Engineer: The target is a DUF1476 domain-containing protein from Rhizobium: MADLGDRKKAMEDQYFQDAERSIKLKSRMDRLLAQWIAGLIGRDDVAGYGAEITDARFKGGGDAGVLSKAISDLQAAGQNVSEQDVSAKMSEFLVEAAGQP

The starting antibody Fv, with heavy chain (HC) and light chain (LC) each numbered sequentially, is: VH: DVQLQESGPSLVKPSQTLSLTCSVTGDSVTSRIWSWIRKFPGNRLEYMGYVIDDGTAFYNPSLKSRISITRDTSKNQYYLDLNSVTTEDTATYYCANILGDYWGQGTLVTVSA VL: DIVLTQSPATLSVTPGNSVSLSCRASQSVRNFFHWYQQKSHESPRLLIKAASTRASGIPSRFSGSGSGTDFTLSINSVETEDFGMYFCQQLYDFSITFGGGTKLEIK

The two are predicted to dock like this:
């Protein structure tokens, strides 16, 4: 019941007021996301896949670019995921990243 | 009281690697995000890249194939390596924290045959 | 890449008068936005952080406003030490970019 979406929104608001914290947080989130996707699509080179996620963030204007790449890669590997499913995982990883020191 | 100081060569030949050091005092090189920025003749600023607290570096895509930013926590320093330089890399190079409230004095590097 | 467009490129002003400098982003950067001053032979100096917050030690004649895509630096009653270059910077996401600068010069 404690809404993961409410916690994510509150944490984003707090961290987006500090660009340094925002960069650290999104770097941690992207690493967690890359690990999850690499496992699902069978990529052994997790660090290399992480670099692809970072590139998508630069090319796609931030979170939107990361989300688009994640959906594309999962679907190309035959994973039956919706945009909402991937966005929910990104929110989950953001909360997990914010819990790190 | 945080202070940053750039050091390195003032003259580099084309095709060589430009290597600069930023010495950090008054804070740990691991406690902030530290960056390299350069100013070209004509007063254009370019953000080159930065290194975050776990040592991960992020680079301006226009430089991605040529740039490396690293650090040495025991010396409390971080570094810029820029490979395969041309005369277009002639600039004043600055170290700074990412939030922009601490800057080194800058060092002019000329790339000339 | 988020492009920051500063205008005007050069602004001539008589000391004592007030001016406004403009910076426009190609997409929203919310308030992840700074203004810098750079005088001849000096390093850049942070003036305004987070669009509207003066950095430590910055005189109250400097103020910043705007959010999203349109940002303004205002200097009330320009003093002779204010002449030099002014740069905007965005740091919304991993990509950090500067504007092209506005030169503030004596009229």
């Amino acid at each position: 019941m404690a809404d993961l979406g409410d916690r994510k929104k509150a944490m984003e608001d707090q961290y987006f007021q500090d660009a340094e914290r925002s960069i650290k947080l999104k770097s941690r989130m992207d690493r967690l996301l890359a690990q999850w996707i690499a496992g699902l699509i069978g990529r052994d080179d997790v660090a290399g896949y992480g670099a692809e996620i970072t590139d998508a963030r630069f090319k796609g204007g931030g979170d939107a670019g990361v989300l688009s790449k994640a959906i594309s890669d999962l679907q190309a590997a035959g994973q039956n995921v919706s945009e909402q499913d991937v966005s929910a995982k990104m929110s989950e990883f953001l909360v997990e990243a914010a819990g790190q020191p | 009281d945080v202070q940053l100081q750039e050091s390195g060569p003032s003259l580099v030949k084309p095709s060589q690697t430009l290597s600069l050091t930023c010495s950090v005092t008054g804070d740990s090189v691991t406690s902030r995000i530290w960056s390299w920025i350069r100013k070209f003749p004509g007063n254009r600023l370019e953000y080159m890249g930065y290194v975050i607290d776990d040592g991960t570096a992020f680079y301006n895509p226009s430089l991605k194939s040529r740039i490396s930013i690293t650090r040495d926590t025991s010396k409390n320093q971080y570094y810029l390596d820029l490979n395969s330089v041309t005369t277009e890399d002639t600039a004043t190079y600055y170290c700074a924290n990412i939030l922009g409230d601490y800057w080194g004095q800058g060092t002019l590097v000329t790339v000339s045959a | 890449d988020i492009v920051l467009t500063q205008s005007p490129a050069t602004l001539s002003v008589t000391p004592g008068n007030s001016v406004s400098l403009s910076c426009r982003a190609s997409q929203s950067v919310r308030n992840f936005f700074h203004w810098y001053q750079q005088k001849s032979h000096e390093s850049p100096r942070l003036l305004i952080k987070a669009a509207s917050t003066r950095a430590s030690g910055i005189p109250s004649r400097f103020s910043g406003s705007g959010s999203g895509t349109d940002f303004t630096l205002s200097i009330n009653s320009v003093e002779t030490e204010d002449f030099g270059m002014y740069f905007c910077q965005q740091l919304y996401d991993f990509s950090i970019t500067f504007g092209g600068g506005t030169k503030l010069e004596i009229k």

Analyst: Every structure and binding outcome here comes from computation, not measurement.

Engineer: What does HC F58→T do to the starting design?

Analyst: It is predicted to weaken binding. The phenylalanine rests against target S27 and T54. Threonine keeps T54 and touches target F58 but leaves S27, while LC F94 and S95 lose their packing on target F58. A small polar side chain may support this cluster poorly.

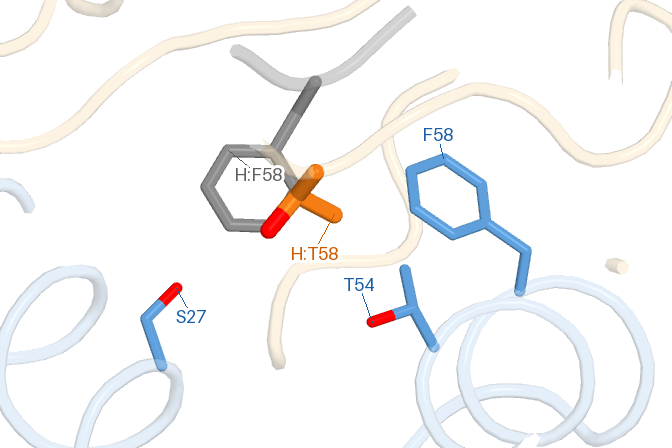
HC F58→T beside target S27, T54 and F58, with the old side chain gray, the new one orange and target residues blue. Each close-up shows one of several predicted models, with close polar atoms joined by dashes; some don't hold up in repeat predictions, and the text doesn't count them.

Engineer: And HC I98→W, in CDR-H3?

Analyst: That is predicted to be harmful. Isoleucine packs against target E20, whereas the tryptophan variant has no reliable bound structure. The large ring system may not fit there.

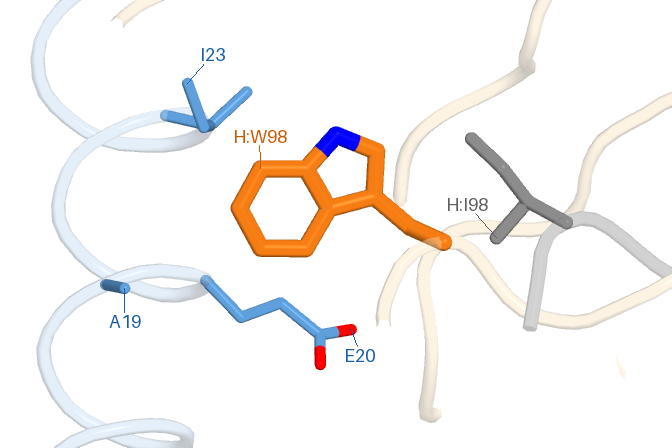
HC I98→W with target A19, E20 and I23.

Engineer: How does HC D53→Q fare?

Analyst: It is predicted to be severely damaging. This CDR-H2 aspartate lies against target K24 and forms salt bridges with K24 and R28. The variant's placement is uncertain, but neutral glutamine cannot supply the charge that probably anchors the loop to this basic patch.

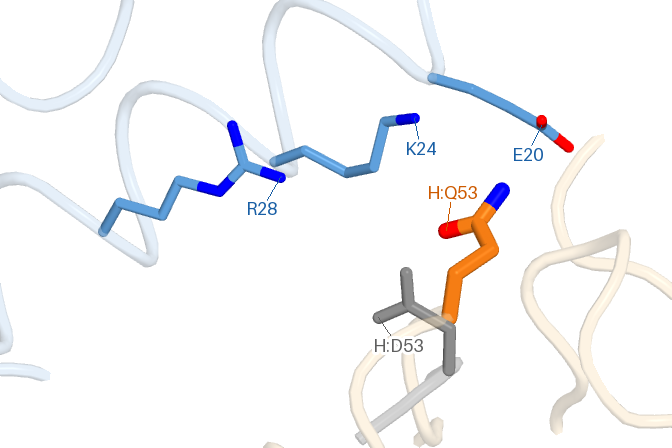
HC D53→Q near target E20, K24 and R28.

Engineer: What about its neighbor, HC I52→A?

Analyst: Binding is predicted to diminish sharply, and no convincing complex emerges. Isoleucine only grazes target I23 and S27, so its contacts hardly explain the loss. Its bulk may help hold CDR-H2 in shape.

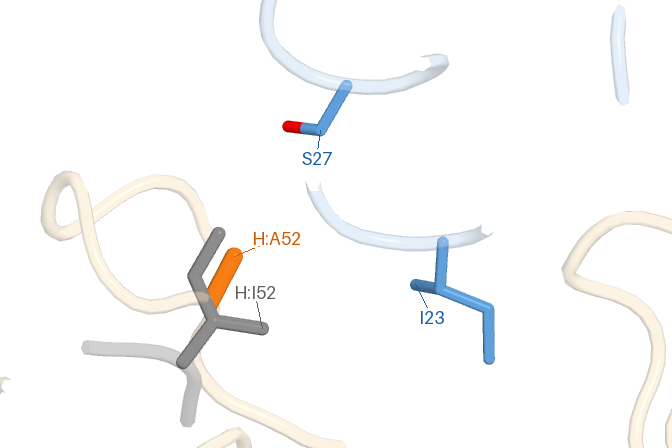
HC I52→A with target I23 and S27.

Engineer: What happens with HC L99→Y?

Analyst: This substitution is predicted to weaken binding. The CDR-H3 leucine leans on target E20, and tyrosine leaves the binding arrangement unresolved. As at HC 98, a rigid aromatic may be awkward beside that glutamate.

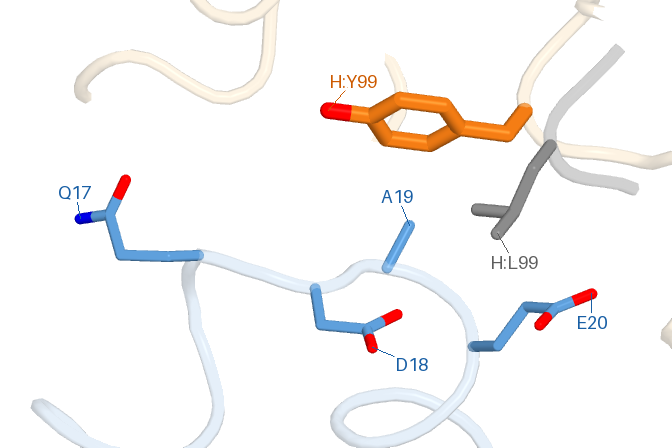
HC L99→Y alongside target Q17, D18, A19 and E20.

Engineer: Suppose HC Y50→S, HC D54→N and LC Y92→H come together.

Analyst: The combination is predicted to be harmful. Serine gives up the tyrosine's packing on target I23, and asparagine reduces a salt bridge with target R31 to a glancing touch. LC 92 makes no consistent contact in either form. HC P61 gains contact with target K59, which apparently does not compensate. The blame cannot be divided among the substitutions.

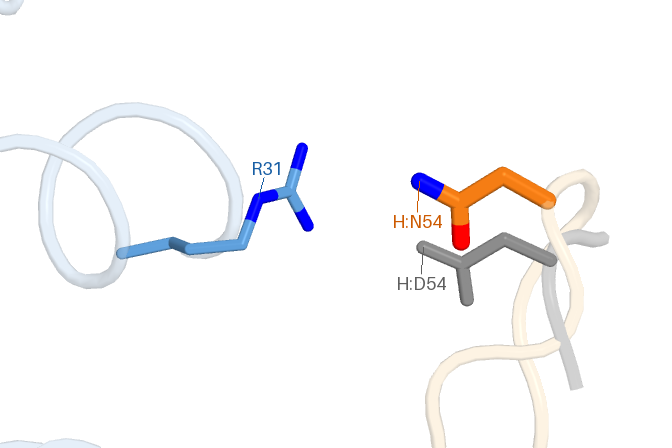
HC D54→N and target R31.

Engineer: What comes of HC T56→Q, HC I98→H and LC L91→F?

Analyst: Together they are predicted to diminish binding. Beforehand, HC I98 sits against target E20, while HC T56 and LC L91 just brush target R31 and A19, respectively. Afterward there is no dependable complex. Each side chain grows, so crowding is plausible, though its source is unclear.

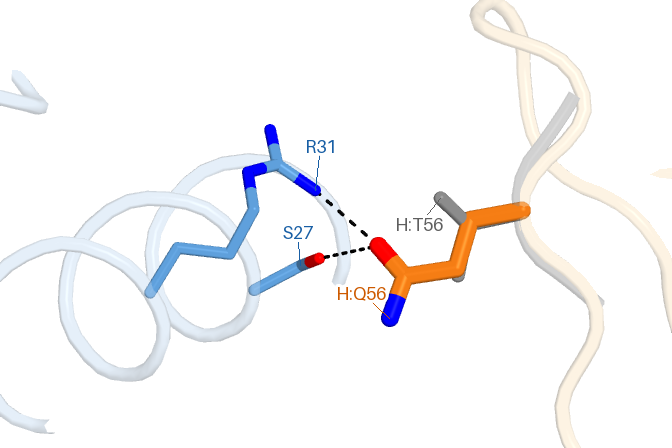
HC T56→Q near target S27 and R31.

Engineer: How about HC D54→Q, HC F58→A and LC D93→R?

Analyst: That variant is predicted to weaken binding greatly, and its position on the target is unsettled. It removes the acid paired with target R31 and the ring against target S27 and T54. In CDR-L3, it also puts a positive charge where aspartate pairs with target K26 and R57. Any of these could contribute.

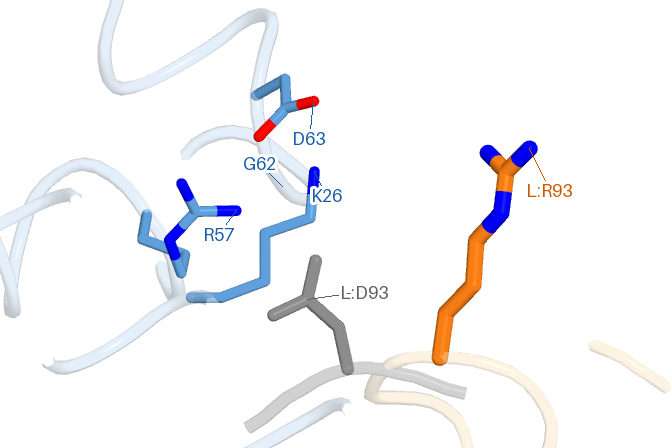
LC D93→R with target K26, R57, G62 and D63.

Engineer: And HC D53→K with LC R30→T and LC L91→P?

Analyst: These are predicted to be very damaging, with no trustworthy bound model. LC R30 has no lasting target contact, and LC L91 scarcely reaches target A19, although proline could distort CDR-L3. Lysine facing target K24 and R28 is a likely culprit, since merely neutralizing HC D53 is already so costly.

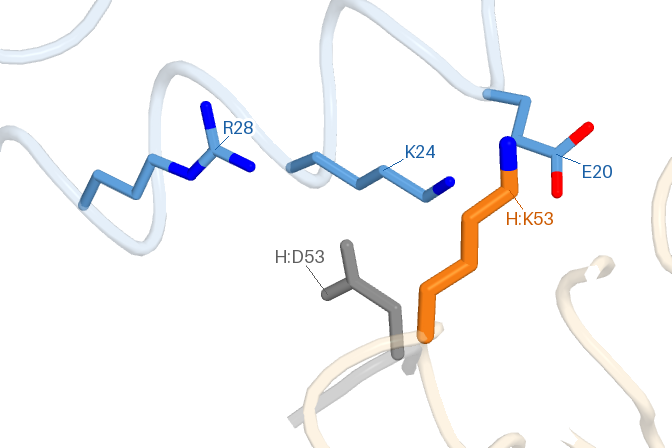
HC D53→K, overlaid on the earlier design's pose, with target E20, K24 and R28.

Engineer: What is the outcome of HC I52→P, HC F58→Y and LC F94→H?

Analyst: The set is predicted to be highly harmful, and no clear complex forms in the model. LC F94 normally nestles among target I23, K26, S27, R57 and F58, where histidine may be too polar. Proline could bend CDR-H2, and tyrosine adds a hydroxyl near target S27 and T54. Their separate effects are unknown.

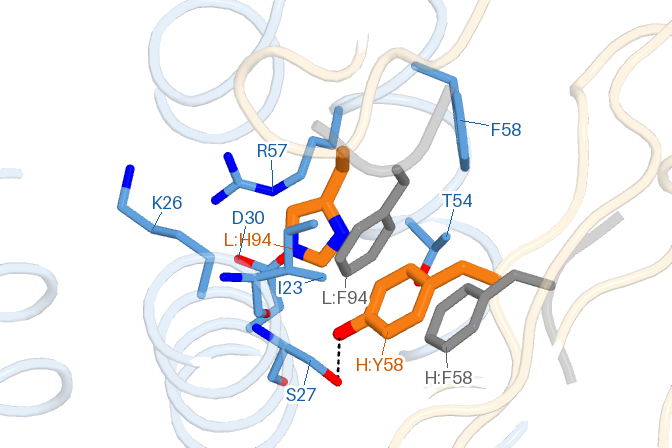
LC F94→H and HC F58→Y amid target I23, K26, S27, D30, T54, R57 and F58.

Engineer: What does LC F94→M do alone?

Analyst: It is predicted to strengthen binding and becomes the best design so far. Methionine retains the ring's contacts with target I23, K26, S27, R57 and F58. HC F58 now reaches target F58 and HC K64 packs against target D55, though LC S95 loses target F58. A flexible hydrophobic chain may let the surfaces settle together more comfortably.

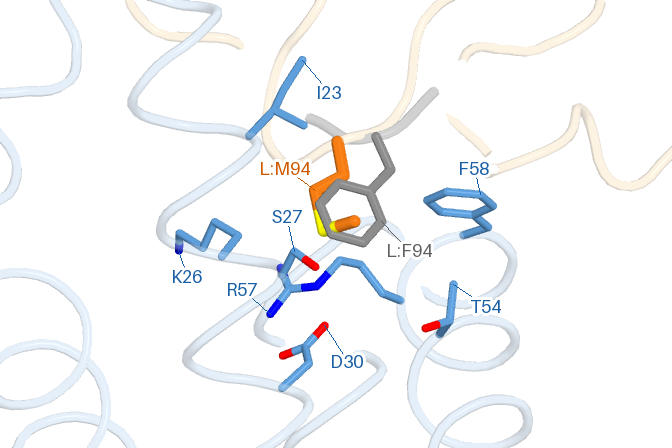
LC F94→M among target I23, K26, S27, D30, T54, R57 and F58.

Engineer: With that methionine in place, what about LC D93→Y?

Analyst: It is predicted to diminish binding. The aspartate pairs with target K26 and R57, touches G62 and hydrogen-bonds to the D63 backbone, despite their like charges. Tyrosine only lies against target G61 and G62. LC S95 regains target F58, but LC Q27 loses its hydrogen bond to the target G61 backbone. The salt bridges seem worth more than the added packing.

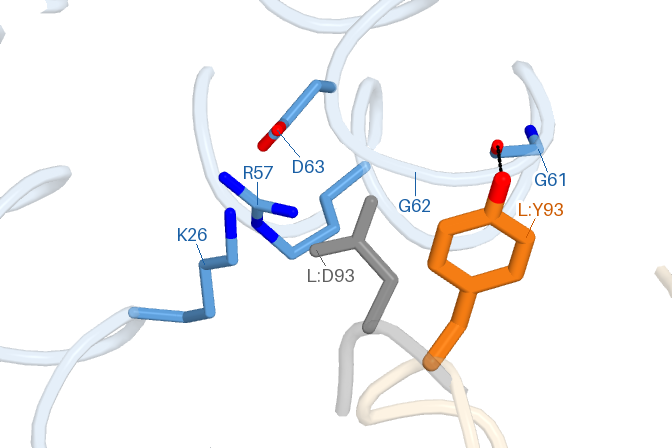
LC D93→Y beside target K26, R57, G61, G62 and D63.

Engineer: And LC D93→K?

Analyst: Lysine is predicted to be far more damaging, leaving no credible bound structure. It might attract target D63, but it replaces the salt bridges to target K26 and R57 with probable repulsion. Those basic residues appear to dictate the preferred charge.

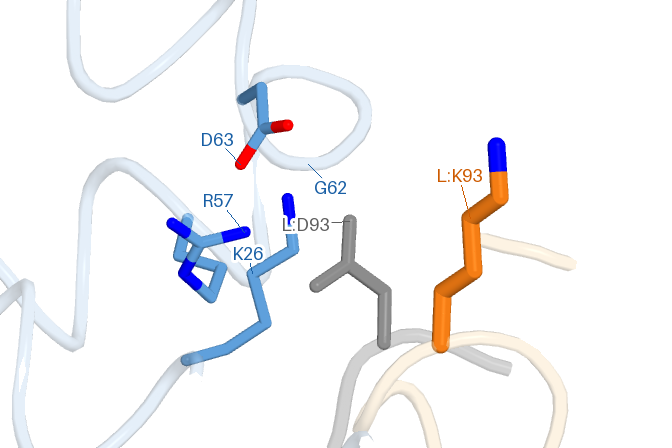
LC D93→K and target K26, R57, G62 and D63.

Engineer: How do HC Y50→W, HC D54→H and LC F32→W perform?

Analyst: They are predicted to weaken binding substantially. HC W50 abandons target I23 and only skims S27. In CDR-L1, LC F32 contacts target F16, A19 and S22, but tryptophan keeps just S22. HC 54 is marginal against target R31 both before and after. Although HC L99 picks up target E20, HC D53 loses its packing and salt bridge with target K24, and LC Q27 its bond to target G61. The larger rings may jointly shift the interface.

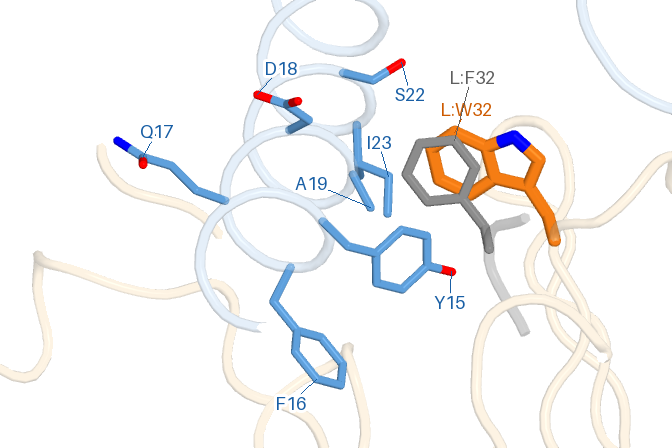
LC F32→W with target Y15, F16, Q17, D18, A19, S22 and I23.

Engineer: What about HC I98→V?

Analyst: Valine is predicted to boost binding, so it joins LC M94 in the best design so far. Isoleucine here touches target E20 and I23. Valine keeps only E20, and HC L99 comes back against that glutamate. Given the tryptophan result, space seems tight, and trimming one carbon may help CDR-H3 seat itself.

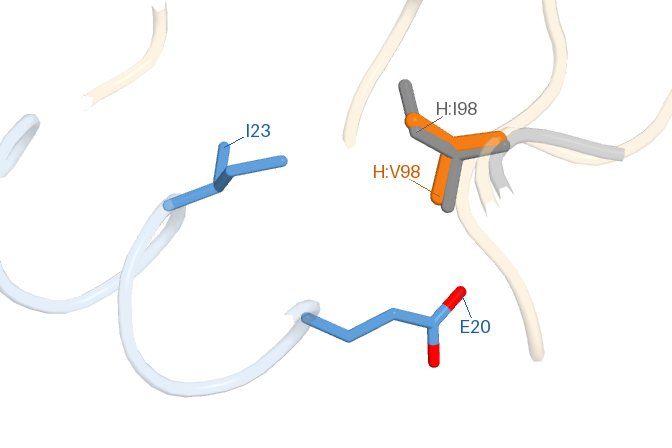
HC I98→V near target E20 and I23, with the old binder overlaid on the new pose.

Engineer: How does LC M94→L compare with that design?

Analyst: It is predicted to be harmful. Leucine holds target I23, K26, R57 and F58 but misses S27. LC D1 also loses a backbone hydrogen bond with target K59, and LC Q27 and D93 slip off target G61 and G62, respectively. Hydrophobicity alone seems insufficient, and methionine's unbranched reach may matter.

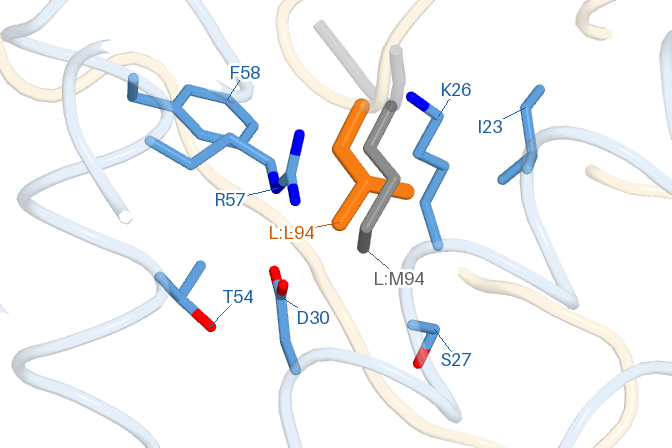
LC M94→L among target I23, K26, S27, D30, T54, R57 and F58.

Engineer: What do HC R32→K, HC I52→L and HC F58→I do?

Analyst: The trio is predicted to be advantageous and is carried forward. HC 32, in CDR-H1, stays at the fringe of target E20. HC L52 trades faint contact with target I23 and S27 for packing on K24. HC I58 leaves target S27 but keeps T54 and F58. LC D1 and Q27 remain or become detached from target K59 and G61, respectively, losing hydrogen bonds the previous best has. Threonine at HC 58 touches the same target residues yet fares poorly, so hydrophobic character may matter, but no substitution can be credited alone.

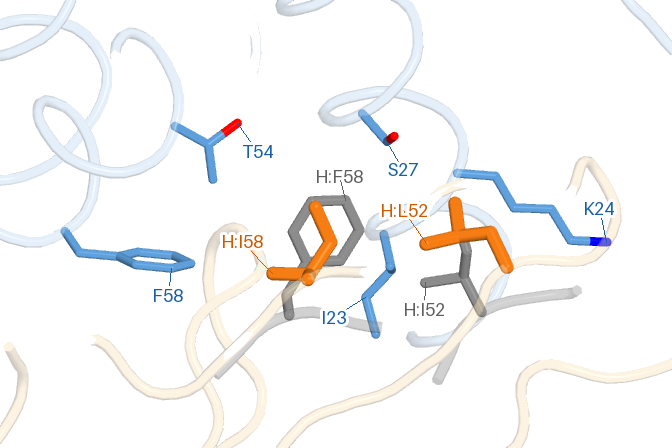
HC F58→I and HC I52→L with target I23, K24, S27, T54 and F58.

Engineer: Which design is best overall?

Analyst: The one carrying HC R32→K, I52→L, F58→I and I98→V with LC F94→M. It is predicted to strengthen binding greatly over the start, with a confidently modelled interface. Its sequence is: VH: DVQLQESGPSLVKPSQTLSLTCSVTGDSVTSKIWSWIRKFPGNRLEYMGYVLDDGTAIYNPSLKSRISITRDTSKNQYYLDLNSVTTEDTATYYCANVLGDYWGQGTLVTVSA VL: DIVLTQSPATLSVTPGNSVSLSCRASQSVRNFFHWYQQKSHESPRLLIKAASTRASGIPSRFSGSGSGTDFTLSINSVETEDFGMYFCQQLYDMSITFGGGTKLEIK

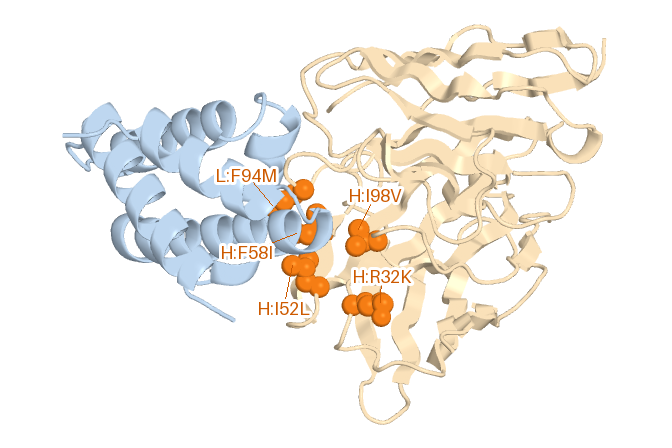
The whole final complex, with the target pale blue, the binder pale orange and side chains that differ from the start as orange spheres.

Engineer: What does this target want from a binder?

Analyst: The predictions favor acids facing its basic helical residues: HC D53 at target K24, and LC D93 at target K26 and R57. HC D54 also pairs with target R31, though it is never changed alone.

They also favor well-fitted hydrophobic side chains: flexible methionine at LC 94 between the target's helices, compact valine at HC 98, leucine at HC 99 against target E20, and enough nonpolar bulk at HC 52 and 58. HC I33, HC Y50 and LC F32 supply further packing along target A19 to K24.

They disfavor neutralizing or reversing the charge at HC 53 or LC 93, placing large aromatics at HC 98 or 99, and shrinking HC 52 to alanine or HC 58 to threonine.